Researcher: A phenylalanine sits amid the leucines of this site, with acidic residues close by. The target is a sensor histidine kinase from a Xanthomonadaceae bacterium, possibly just one domain of it.

Target sequence: MRSAAFPDNELERIEALKDLAILDSVPEQSFDDLALLAATICDAPASLVSLDDGQRQWFKSSHGIGLEQTGREMSFCAHAILQPGEIMEVPDATQDERFADNPLVTGEQQVRFYVGAPLVTEEGHALGTLCVLDRRPRHLKPHQRAACRRSHGKLSHS

Starting minibinder, 65 residues: DDDDDDDDDDDDDAFQAFFWGETDGLLELAKNKRDDGGKELLRKLIDLLQRFLRRRRRRRRRRRR

Computed backbone of the complex, before any changes:
């Protein structure tokens, strides 16, 4: 299991997150609806609105998975926010060196598939992600991870 | 034209109609699935969420009138 590095602008990022007054707030229907919509769009059983406060990921909304927060060391979201302009896709977490030993993968949740889109403020700070999760690996078309690339190696020599 | 109907919350109603209209559009695009369509739809959904957060932040900063 590999913990994510911190973003270069972490202090400003944390200030932006605190300015929303969203951490540890009560559940809100609008966020629950958006989480459900993300799961529906991606045809996945679970989704999260996850916020990274530098110490933990805290879930403003949790659909289809019974978690309130985790430590940052277990966070897929912490990796995704390092590239704010990119959606991070993990087709099979058991074959990803960052996550194969992750308790979310090896434990009760049995996470296999992850897709996370960073939540970026107007100022460019990635506060967390809107993400979807599945217990089954899913095959993604182009841009699959390097671990999955090993099954394509024969094409490169023909 | 709409001088006395249900216009007492027109601004909020207009935003909600826009917001839900956009989510319906995203669901329609999901039904018309394309290569990498899920990523495209997630990007659009994240944009909507970011707009929602901007509106939330403005409303909280007003506190009271």
């Amino acid at each position: 299991m590999r913990s994510a590095a911190f973003p270069d602008n972490e202090l400003e990022r944390i200030e932006a997150l605190k300015d929303l007054a969203i951490l540890d707030s009560v559940p809100e229907q609008s966020f629950d609806d958006l989480a459900l919509l993300a799961a529906t769009i991606c045809d996945a059983p679970a989704s999260l609105v996850s916020l990274d406060d530098g110490q933990r990921q805290w879930f403003k909304s949790s659909h289809g998975i019974g978690l309130e927060q985790t430590g940052r060391e277990m966070s897929f979201c912490a990796h995704a926010i390092l590239q704010p302009g990119e959606i991070m896709e993990v087709p099979d977490a058991t074959q990803d060196e960052r996550f194969a030993d992750n308790p979310l993968v090896t434990g009760e949740q049995q996470v296999r598939f992850y897709v996370g889109a960073p939540l970026v403020t107007e100022e460019g700070h990635a506060l967390g992600t809107l993400c979807v999760l599945d217990r089954r690996p899913r095959h993604l078309k182009p841009h699959q991870r390097a671990a999955c690339r090993r099954s394509h190696g024969k094409l490169s020599h023909s | 034209d709409d001088d006395d109907d249900d216009d007492d919350d027109d601004d909020d109603d207009a935003f909600q109609a826009f917001f839900w209209g956009e989510t319906d559009g995203l669901l329609e695009l999901a039904k018309n699935k394309r290569d990498d369509g899920g990523k495209e739809l997630l990007r659009k959904l994240i944009d909507l969420l970011q707009r929602f957060l901007r509106r939330r932040r403005r409303r909280r900063r007003r506190r009271r009138r």

How do the two meet?

Modeller: That phenylalanine is the target's F31. The binder's second helix runs across it and over a strand carrying L119, while its first helix lies along the target's D33 to I41. Every structure and binding change here comes from a computational model that assesses predicted interfaces, so nothing is measured. Each variant is compared with the incumbent, the best design so far.

Researcher: What does R43V do in the binder's second helix?

Modeller: Predicted affinity is essentially unchanged, so the starting design stays. Arginine rests against the target's I87, whereas the shorter valine only grazes it. That contact seems to contribute little.

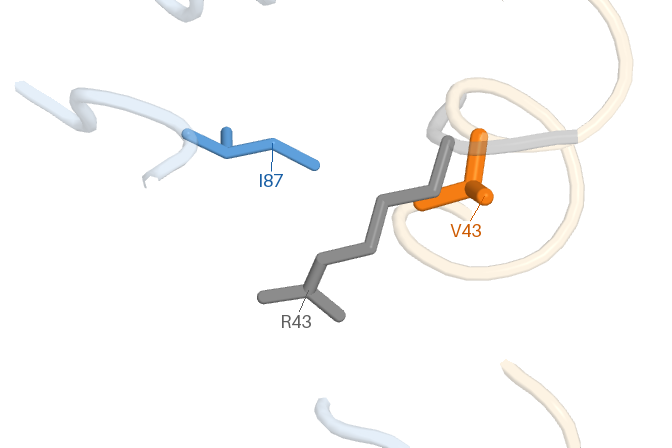
R43V beside the target's I87, with the old side chain gray, the new one orange and target residues blue. Throughout, dashed lines are the polar contacts of just the one model drawn; the discussion ignores those that don't recur across predictions.

Researcher: And L41M, I46L and R60Y together, in the same helix?

Modeller: No real shift in affinity is expected, and none is kept. Methionine meets the target's I41 as leucine does. L46 retains the target's A117, P118 and L119 but loses L130, while Y60 settles against its A21. These positions appear to tolerate such replacements, at least in combination.

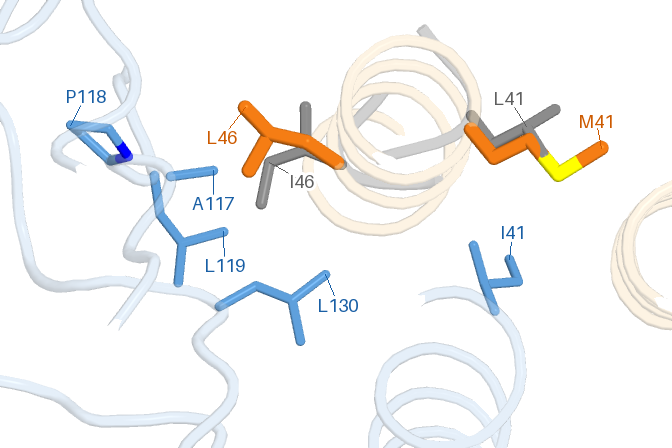
I46L and L41M with the target's I41, A117, P118, L119 and L130.

Researcher: What about L27R in the first helix, with I46H and R60Q?

Modeller: This variant is expected to reduce affinity and is dropped. It has no reliable predicted placement, so its contacts are unknown. In the incumbent, L27 covers the target's L37 and T40, and I46 sits among A117, P118, L119 and L130. Polar side chains plausibly suit those greasy surfaces poorly, but no single replacement can be blamed.

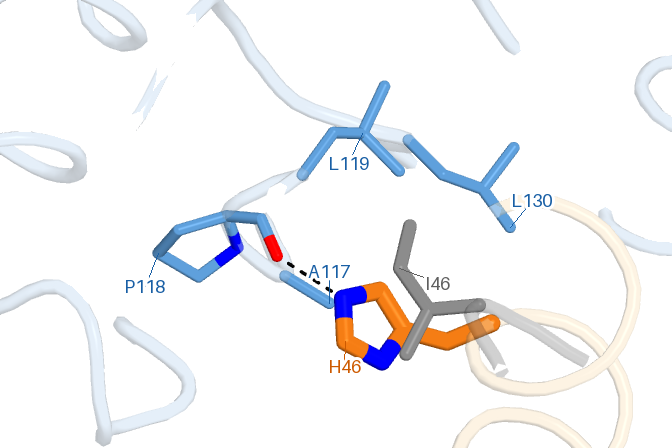
I46H with the target's A117, P118, L119 and L130.

Researcher: How does F52Y fare in the second helix?

Modeller: It is expected to enhance affinity, and becomes the incumbent. The ring stays against the target's S30 and F31, and the added hydroxyl hydrogen-bonds to E28. The binder's R56 also gains contact with I22 and E28. Tyrosine probably suits this border between nonpolar and acidic surface.

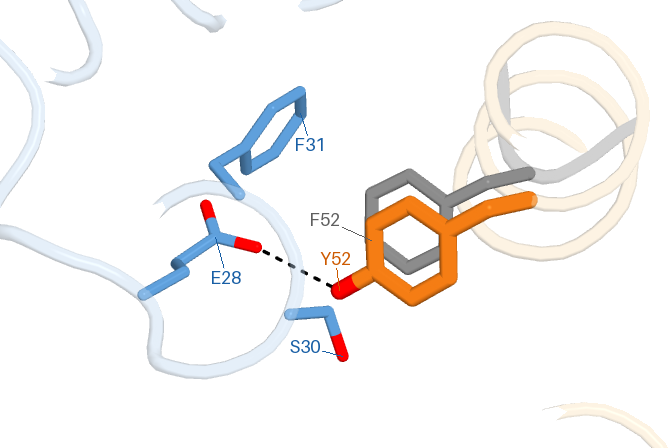
F52Y with the target's E28, S30 and F31, the old binder laid onto the new pose.

Researcher: Suppose we combine D36N, in the loop between the helices, with E40Q and R43Y.

Modeller: A large reduction in affinity is expected, so the incumbent stands. N36, like the aspartate, only skims the target around K141. Position 40 goes from brushing the target's H143 to lying against R145, and Y43 retains I87. The binder's K39 loses its salt bridge to E89, and L42 loses V115. Removing acids near a basic stretch of target may hurt, though the contacts do not identify a cause.

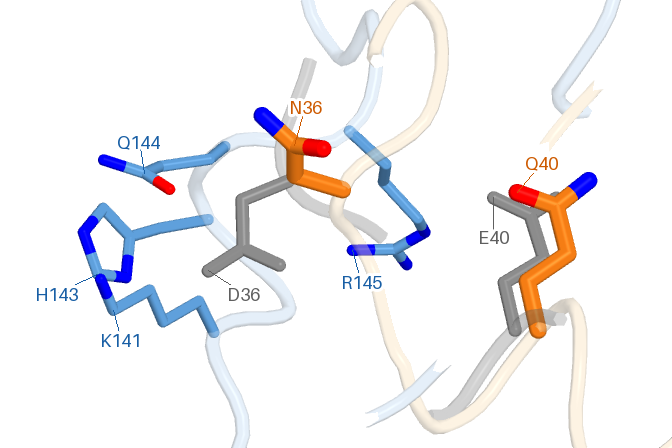
D36N and E40Q near the target's K141, H143, Q144 and R145.

Researcher: What happens with W20Y and T23L in the first helix, plus R56Y?

Modeller: Together they are expected to enhance affinity, and all three carry forward. W20 has no persistent partner in the incumbent, whereas Y20 lies against the target's D33 and hydrogen-bonds to it. L23 offers L37 a more hydrophobic neighbour than threonine does.

Y56 keeps arginine's contacts with the target's I22, E28 and F31. It gives up backbone hydrogen bonds and a salt bridge, but hydrogen-bonds to E28 in place of Y52 and removes a positive charge near the target's K60. Any of these could contribute.

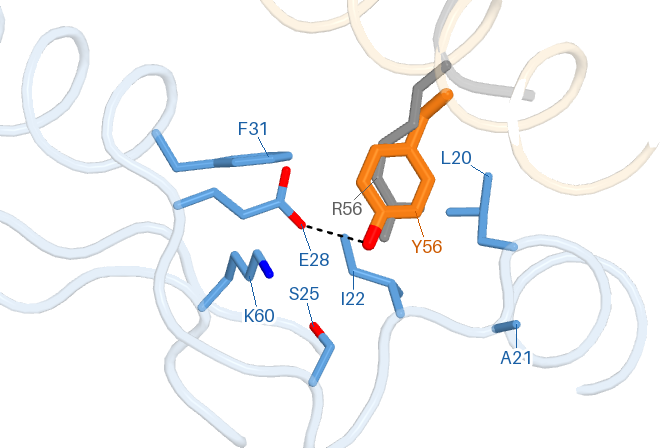
R56Y among the target's L20, A21, I22, E28, F31 and K60.

Researcher: And Y56A alone?

Modeller: Affinity is expected to fall sharply, so Y56 stays. Alanine loses the contacts with the target's I22, E28 and F31. The binder's Y52 regains its bond to E28 without rescuing the variant, which suggests that filling this space matters beyond supplying a hydrogen bond.

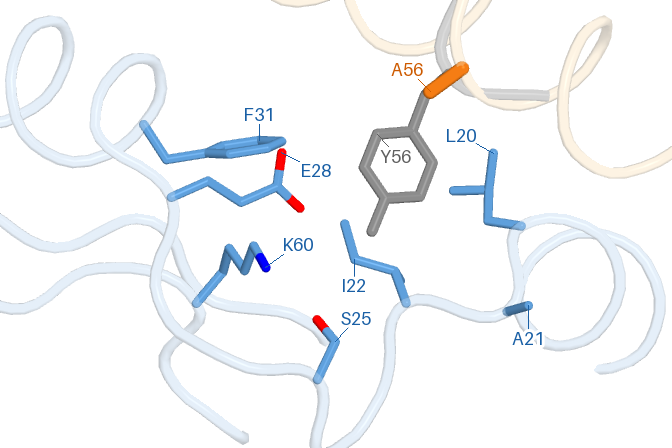
Y56A with the target's I22, E28, F31 and neighbouring residues.

Researcher: What does L53E do, a turn earlier in that helix?

Modeller: It is expected to reduce affinity greatly and is discarded. Leucine sits against the target's F31 and L119, while the glutamate variant cannot be placed with confidence. The likely cost is stripping water from a carboxylate on a nonpolar surface with no compensating charge.

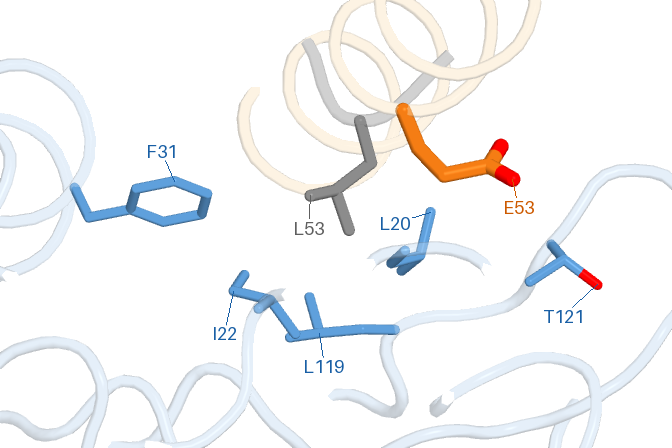
L53E with the target's L20, I22, F31, L119 and T121.

Researcher: How about L27V, L42W and L53F?

Modeller: The prediction is a steep reduction in affinity, and the incumbent remains. V27 still meets the target's L37. W42 extends beyond leucine's partners, V115, A117 and L130, to C42, I87, C131 and V132, while F53 adds L20, I22 and L51. However, the binder's G38 loses a backbone hydrogen bond to K141, and K39 loses its links to E89 and L140. The larger rings may disturb the fit, so more contact need not mean a better interface.

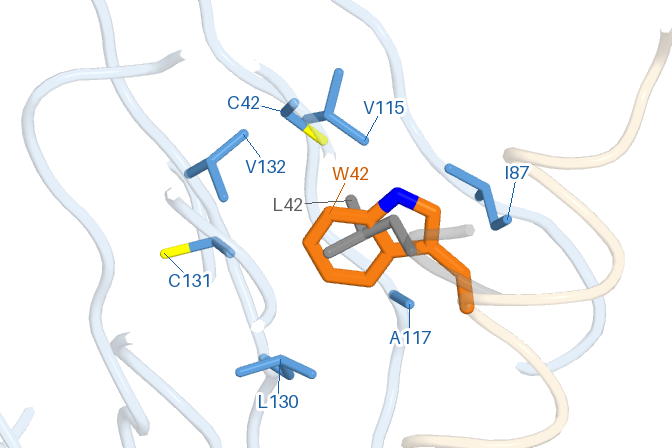
L42W among the target's C42, I87, V115, A117, L130, C131 and V132.

Researcher: What of A30H in the first helix, with K39M and E40D at the start of the second?

Modeller: This set is expected to enhance affinity and forms the new incumbent. H30 keeps alanine's contact with the target's I41 and adds T40, hydrogen-bonding to its backbone. M39 forgoes lysine's salt bridge to E89 but stays against I87 and L140, which suit an uncharged chain. D40 loses glutamate's hydrogen bond to H143. The gains apparently outweigh the lost polar links, though the credit cannot be divided.

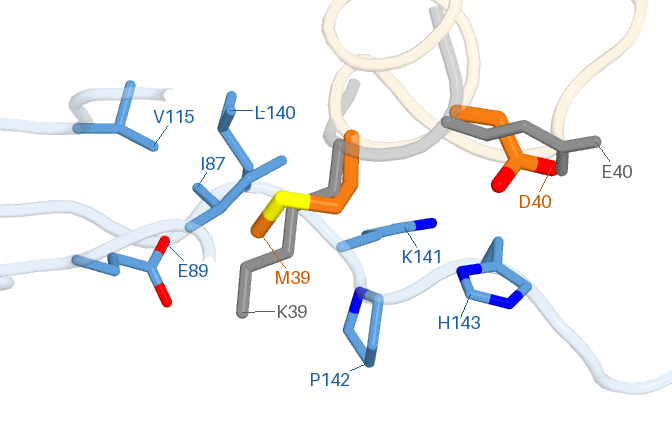
K39M and E40D near the target's I87, E89, L140, K141 and H143.

Researcher: And L53G?

Modeller: Glycine is expected to reduce affinity severely, so leucine is retained. No dependable bound arrangement emerges. Glycine leaves nothing to cover the target's F31 and L119, and may also loosen the helix. Together with L53E, this points to a need for a nonpolar side chain here.

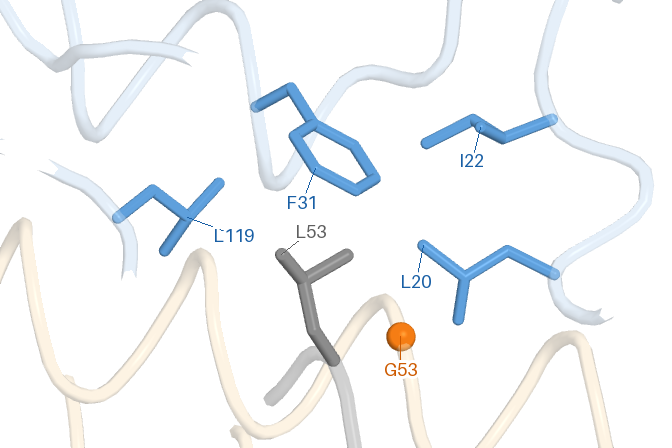
L53G with the target's L20, I22, F31 and L119, the variant laid onto the earlier design's pose.

Researcher: What follows from Q16N and H30M in the first helix, plus Y56F?

Modeller: Expected affinity is much reduced, and the variant is set aside. N16 loses a glancing contact with the target's S30. M30 still meets T40 and I41 but cannot donate histidine's hydrogen bond. F56 keeps I22 and E28, yet loses F31 and the bond to E28, which Y52 picks up. The missing polar groups may matter, but their effects are not separated.

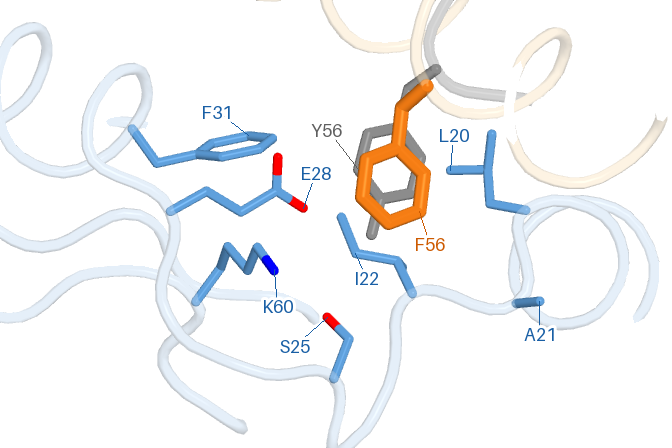
Y56F with the target's I22, E28, F31 and neighbouring residues.

Researcher: How does R60Q do alone, late in the second helix?

Modeller: Enhanced affinity is expected, and it joins the incumbent. Glutamine preserves arginine's hydrogen bond to the target's A21 backbone and adds contact with L20. The binder's R64 also gains a salt bridge and a backbone hydrogen bond with D19. A shorter, neutral donor may fit this loop better, which suggests that the earlier variant containing R60Q suffers from its other replacements.

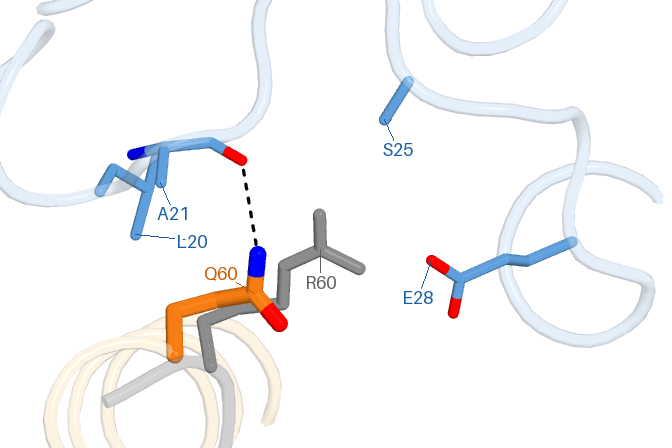
R60Q beside the target's L20, A21, S25 and E28.

Researcher: What about L49K, midway along that helix?

Modeller: It is expected to reduce affinity drastically and is not kept. Leucine nestles among the target's F31, L34, V49 and L119, and with lysine the binder's position becomes uncertain. Burying a charge in that hydrophobic cluster is the probable penalty.

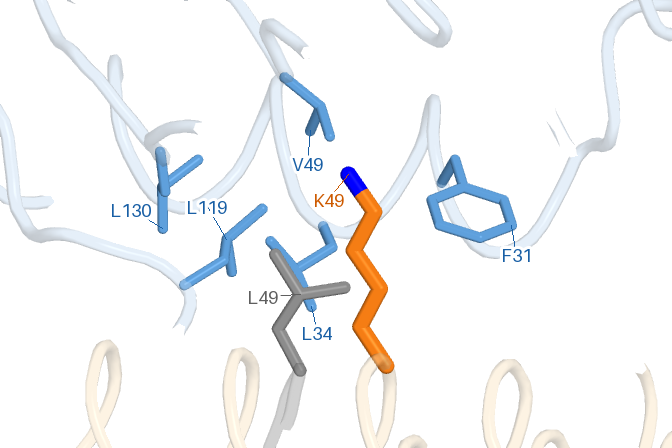
L49K with the target's F31, L34, V49, L119 and L130, the variant laid onto the earlier design's pose.

Researcher: And D35G in the connecting loop?

Modeller: Affinity is expected to hold level, so D35 remains. Neither residue has a lasting partner on the target, which probably explains the indifference.

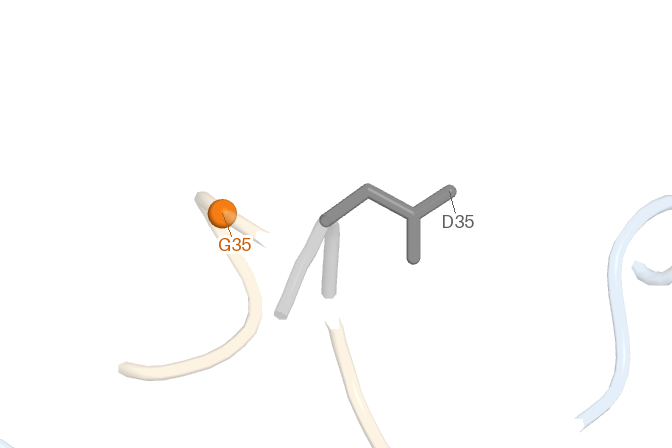
D35G, with the old binder laid onto the new pose and no target residue close enough to draw.

Researcher: What do L26H, I46W and Y52L do together?

Modeller: They are expected to reduce affinity substantially, leaving the incumbent in place. In the first helix, position 26 only brushes the target's L37 either way. W46 keeps A117 and hydrogen-bonds to the P118 backbone, but loses isoleucine's snug contact with P118, L119 and L130. L52 still meets S30 and F31, while the binder's R54 loses its salt bridge to E122. Tryptophan may be too bulky here, although the lost ring at 52 could also count.

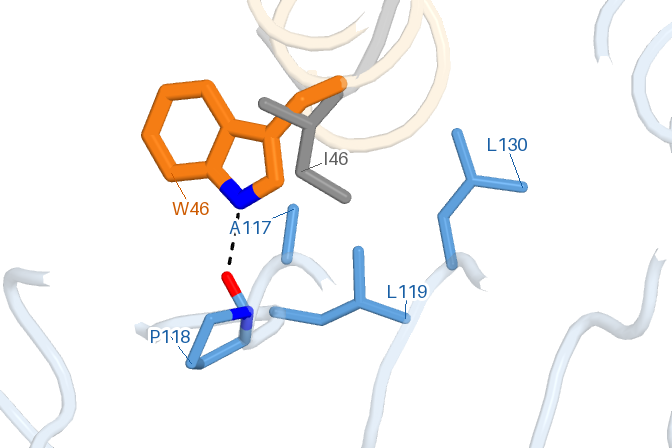
I46W with the target's A117, P118, L119 and L130.

Researcher: How does L45A fare in the second helix?

Modeller: Little change in affinity is predicted, and L45 stays. Leucine contacts the target's L34, L37, A38 and L130, a patch alanine scarcely reaches. The first helix may compensate, as L26 gains L37, L27 gains T40 and H30 bonds to the I41 backbone. A well-surrounded residue is not necessarily essential.

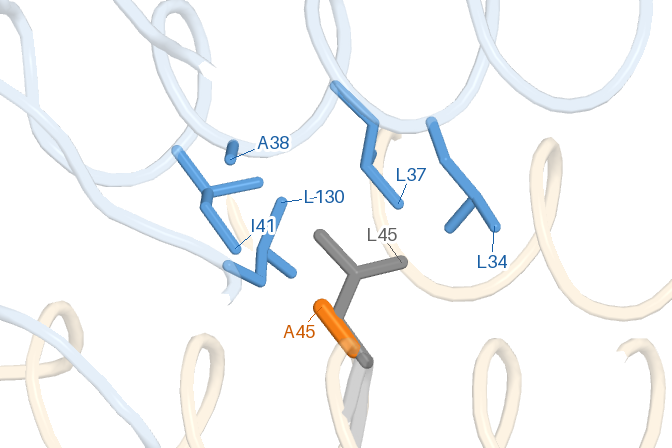
L45A with the target's L34, L37, A38, I41 and L130.

Researcher: And L49M, Q50L and R54A?

Modeller: Affinity is expected to be about the same, so none is adopted. M49 keeps leucine's hydrophobic partners and adds the target's L130. L50 retains L119 but loses glutamine's hydrogen bond to the V120 backbone, and A54 loses the salt bridge to E122. Either those polar links are modest or the nonpolar replacements offset them.

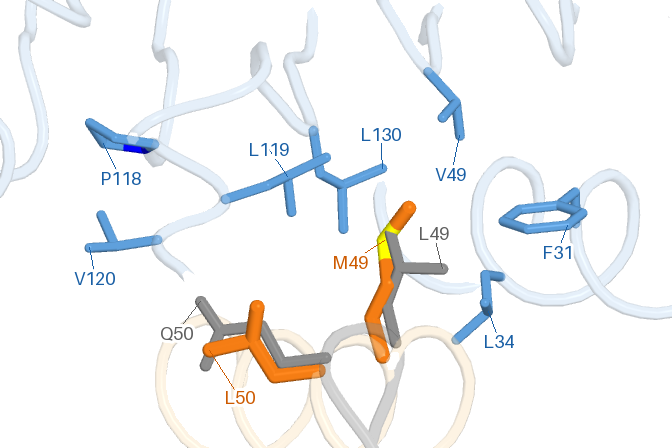
L49M and Q50L with the target's F31, L34, V49, L119, V120 and L130.

Researcher: What does Y20S do in the first helix?

Modeller: Serine is expected to reduce affinity, so tyrosine stays. Both the ring contact and the hydrogen bond with the target's D33 disappear. A hydroxyl alone seems insufficient without the reach to deliver it.

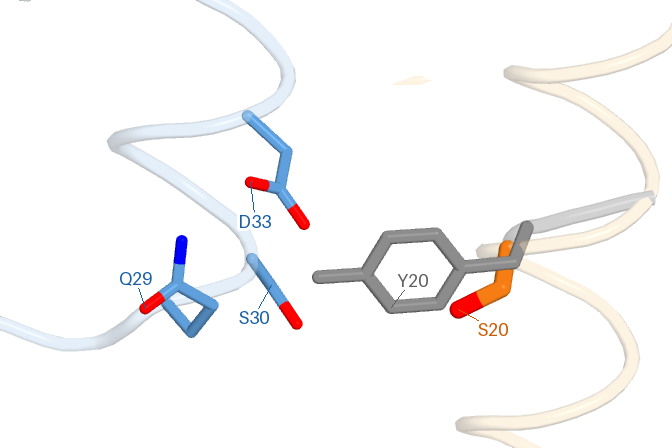
Y20S with the target's Q29, S30 and D33.

Researcher: Which design comes out best overall?

Modeller: The one carrying W20Y, T23L, A30H, K39M, E40D, F52Y, R56Y and R60Q. Its interface is confidently modelled, and its expected affinity is greatly enhanced over the start.

Final sequence: DDDDDDDDDDDDDAFQAFFYGELDGLLELHKNKRDDGGMDLLRKLIDLLQRYLRRYRRRQRRRRR

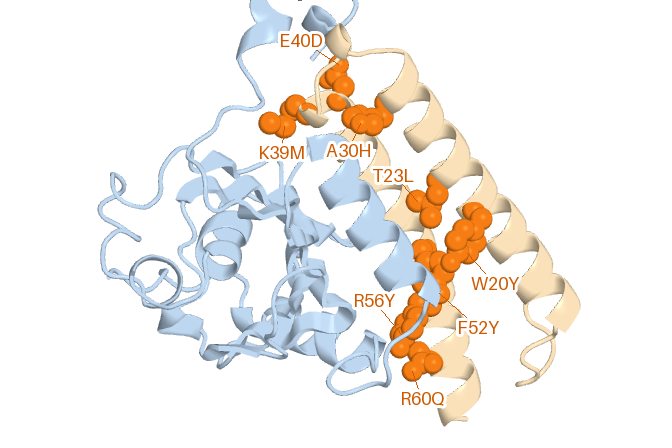
The final complex, with the target pale blue, the binder pale orange and side chains that differ from the start shown as orange spheres.

Researcher: What does this target want from a binder?

Modeller: The predictions favor a hydrophobic core, with the binder's L49 and L53 against the target's F31 and L119, and a medium aliphatic residue at binder position 46. Around it they favor tyrosines at 52 and 56 near the target's E28, tyrosine at 20 reaching D33, and glutamine at 60 against the A21 backbone. L23, H30 and M39 are supported only as parts of combinations, while binder positions 35, 43 and 45 tolerate the smaller residues tried.

Avoid lysine at 49, glutamate or glycine at 53, and short side chains at 20 and 56. Large rings at 42, 46 and 53 also look unfavorable, though that evidence comes only from combined replacements.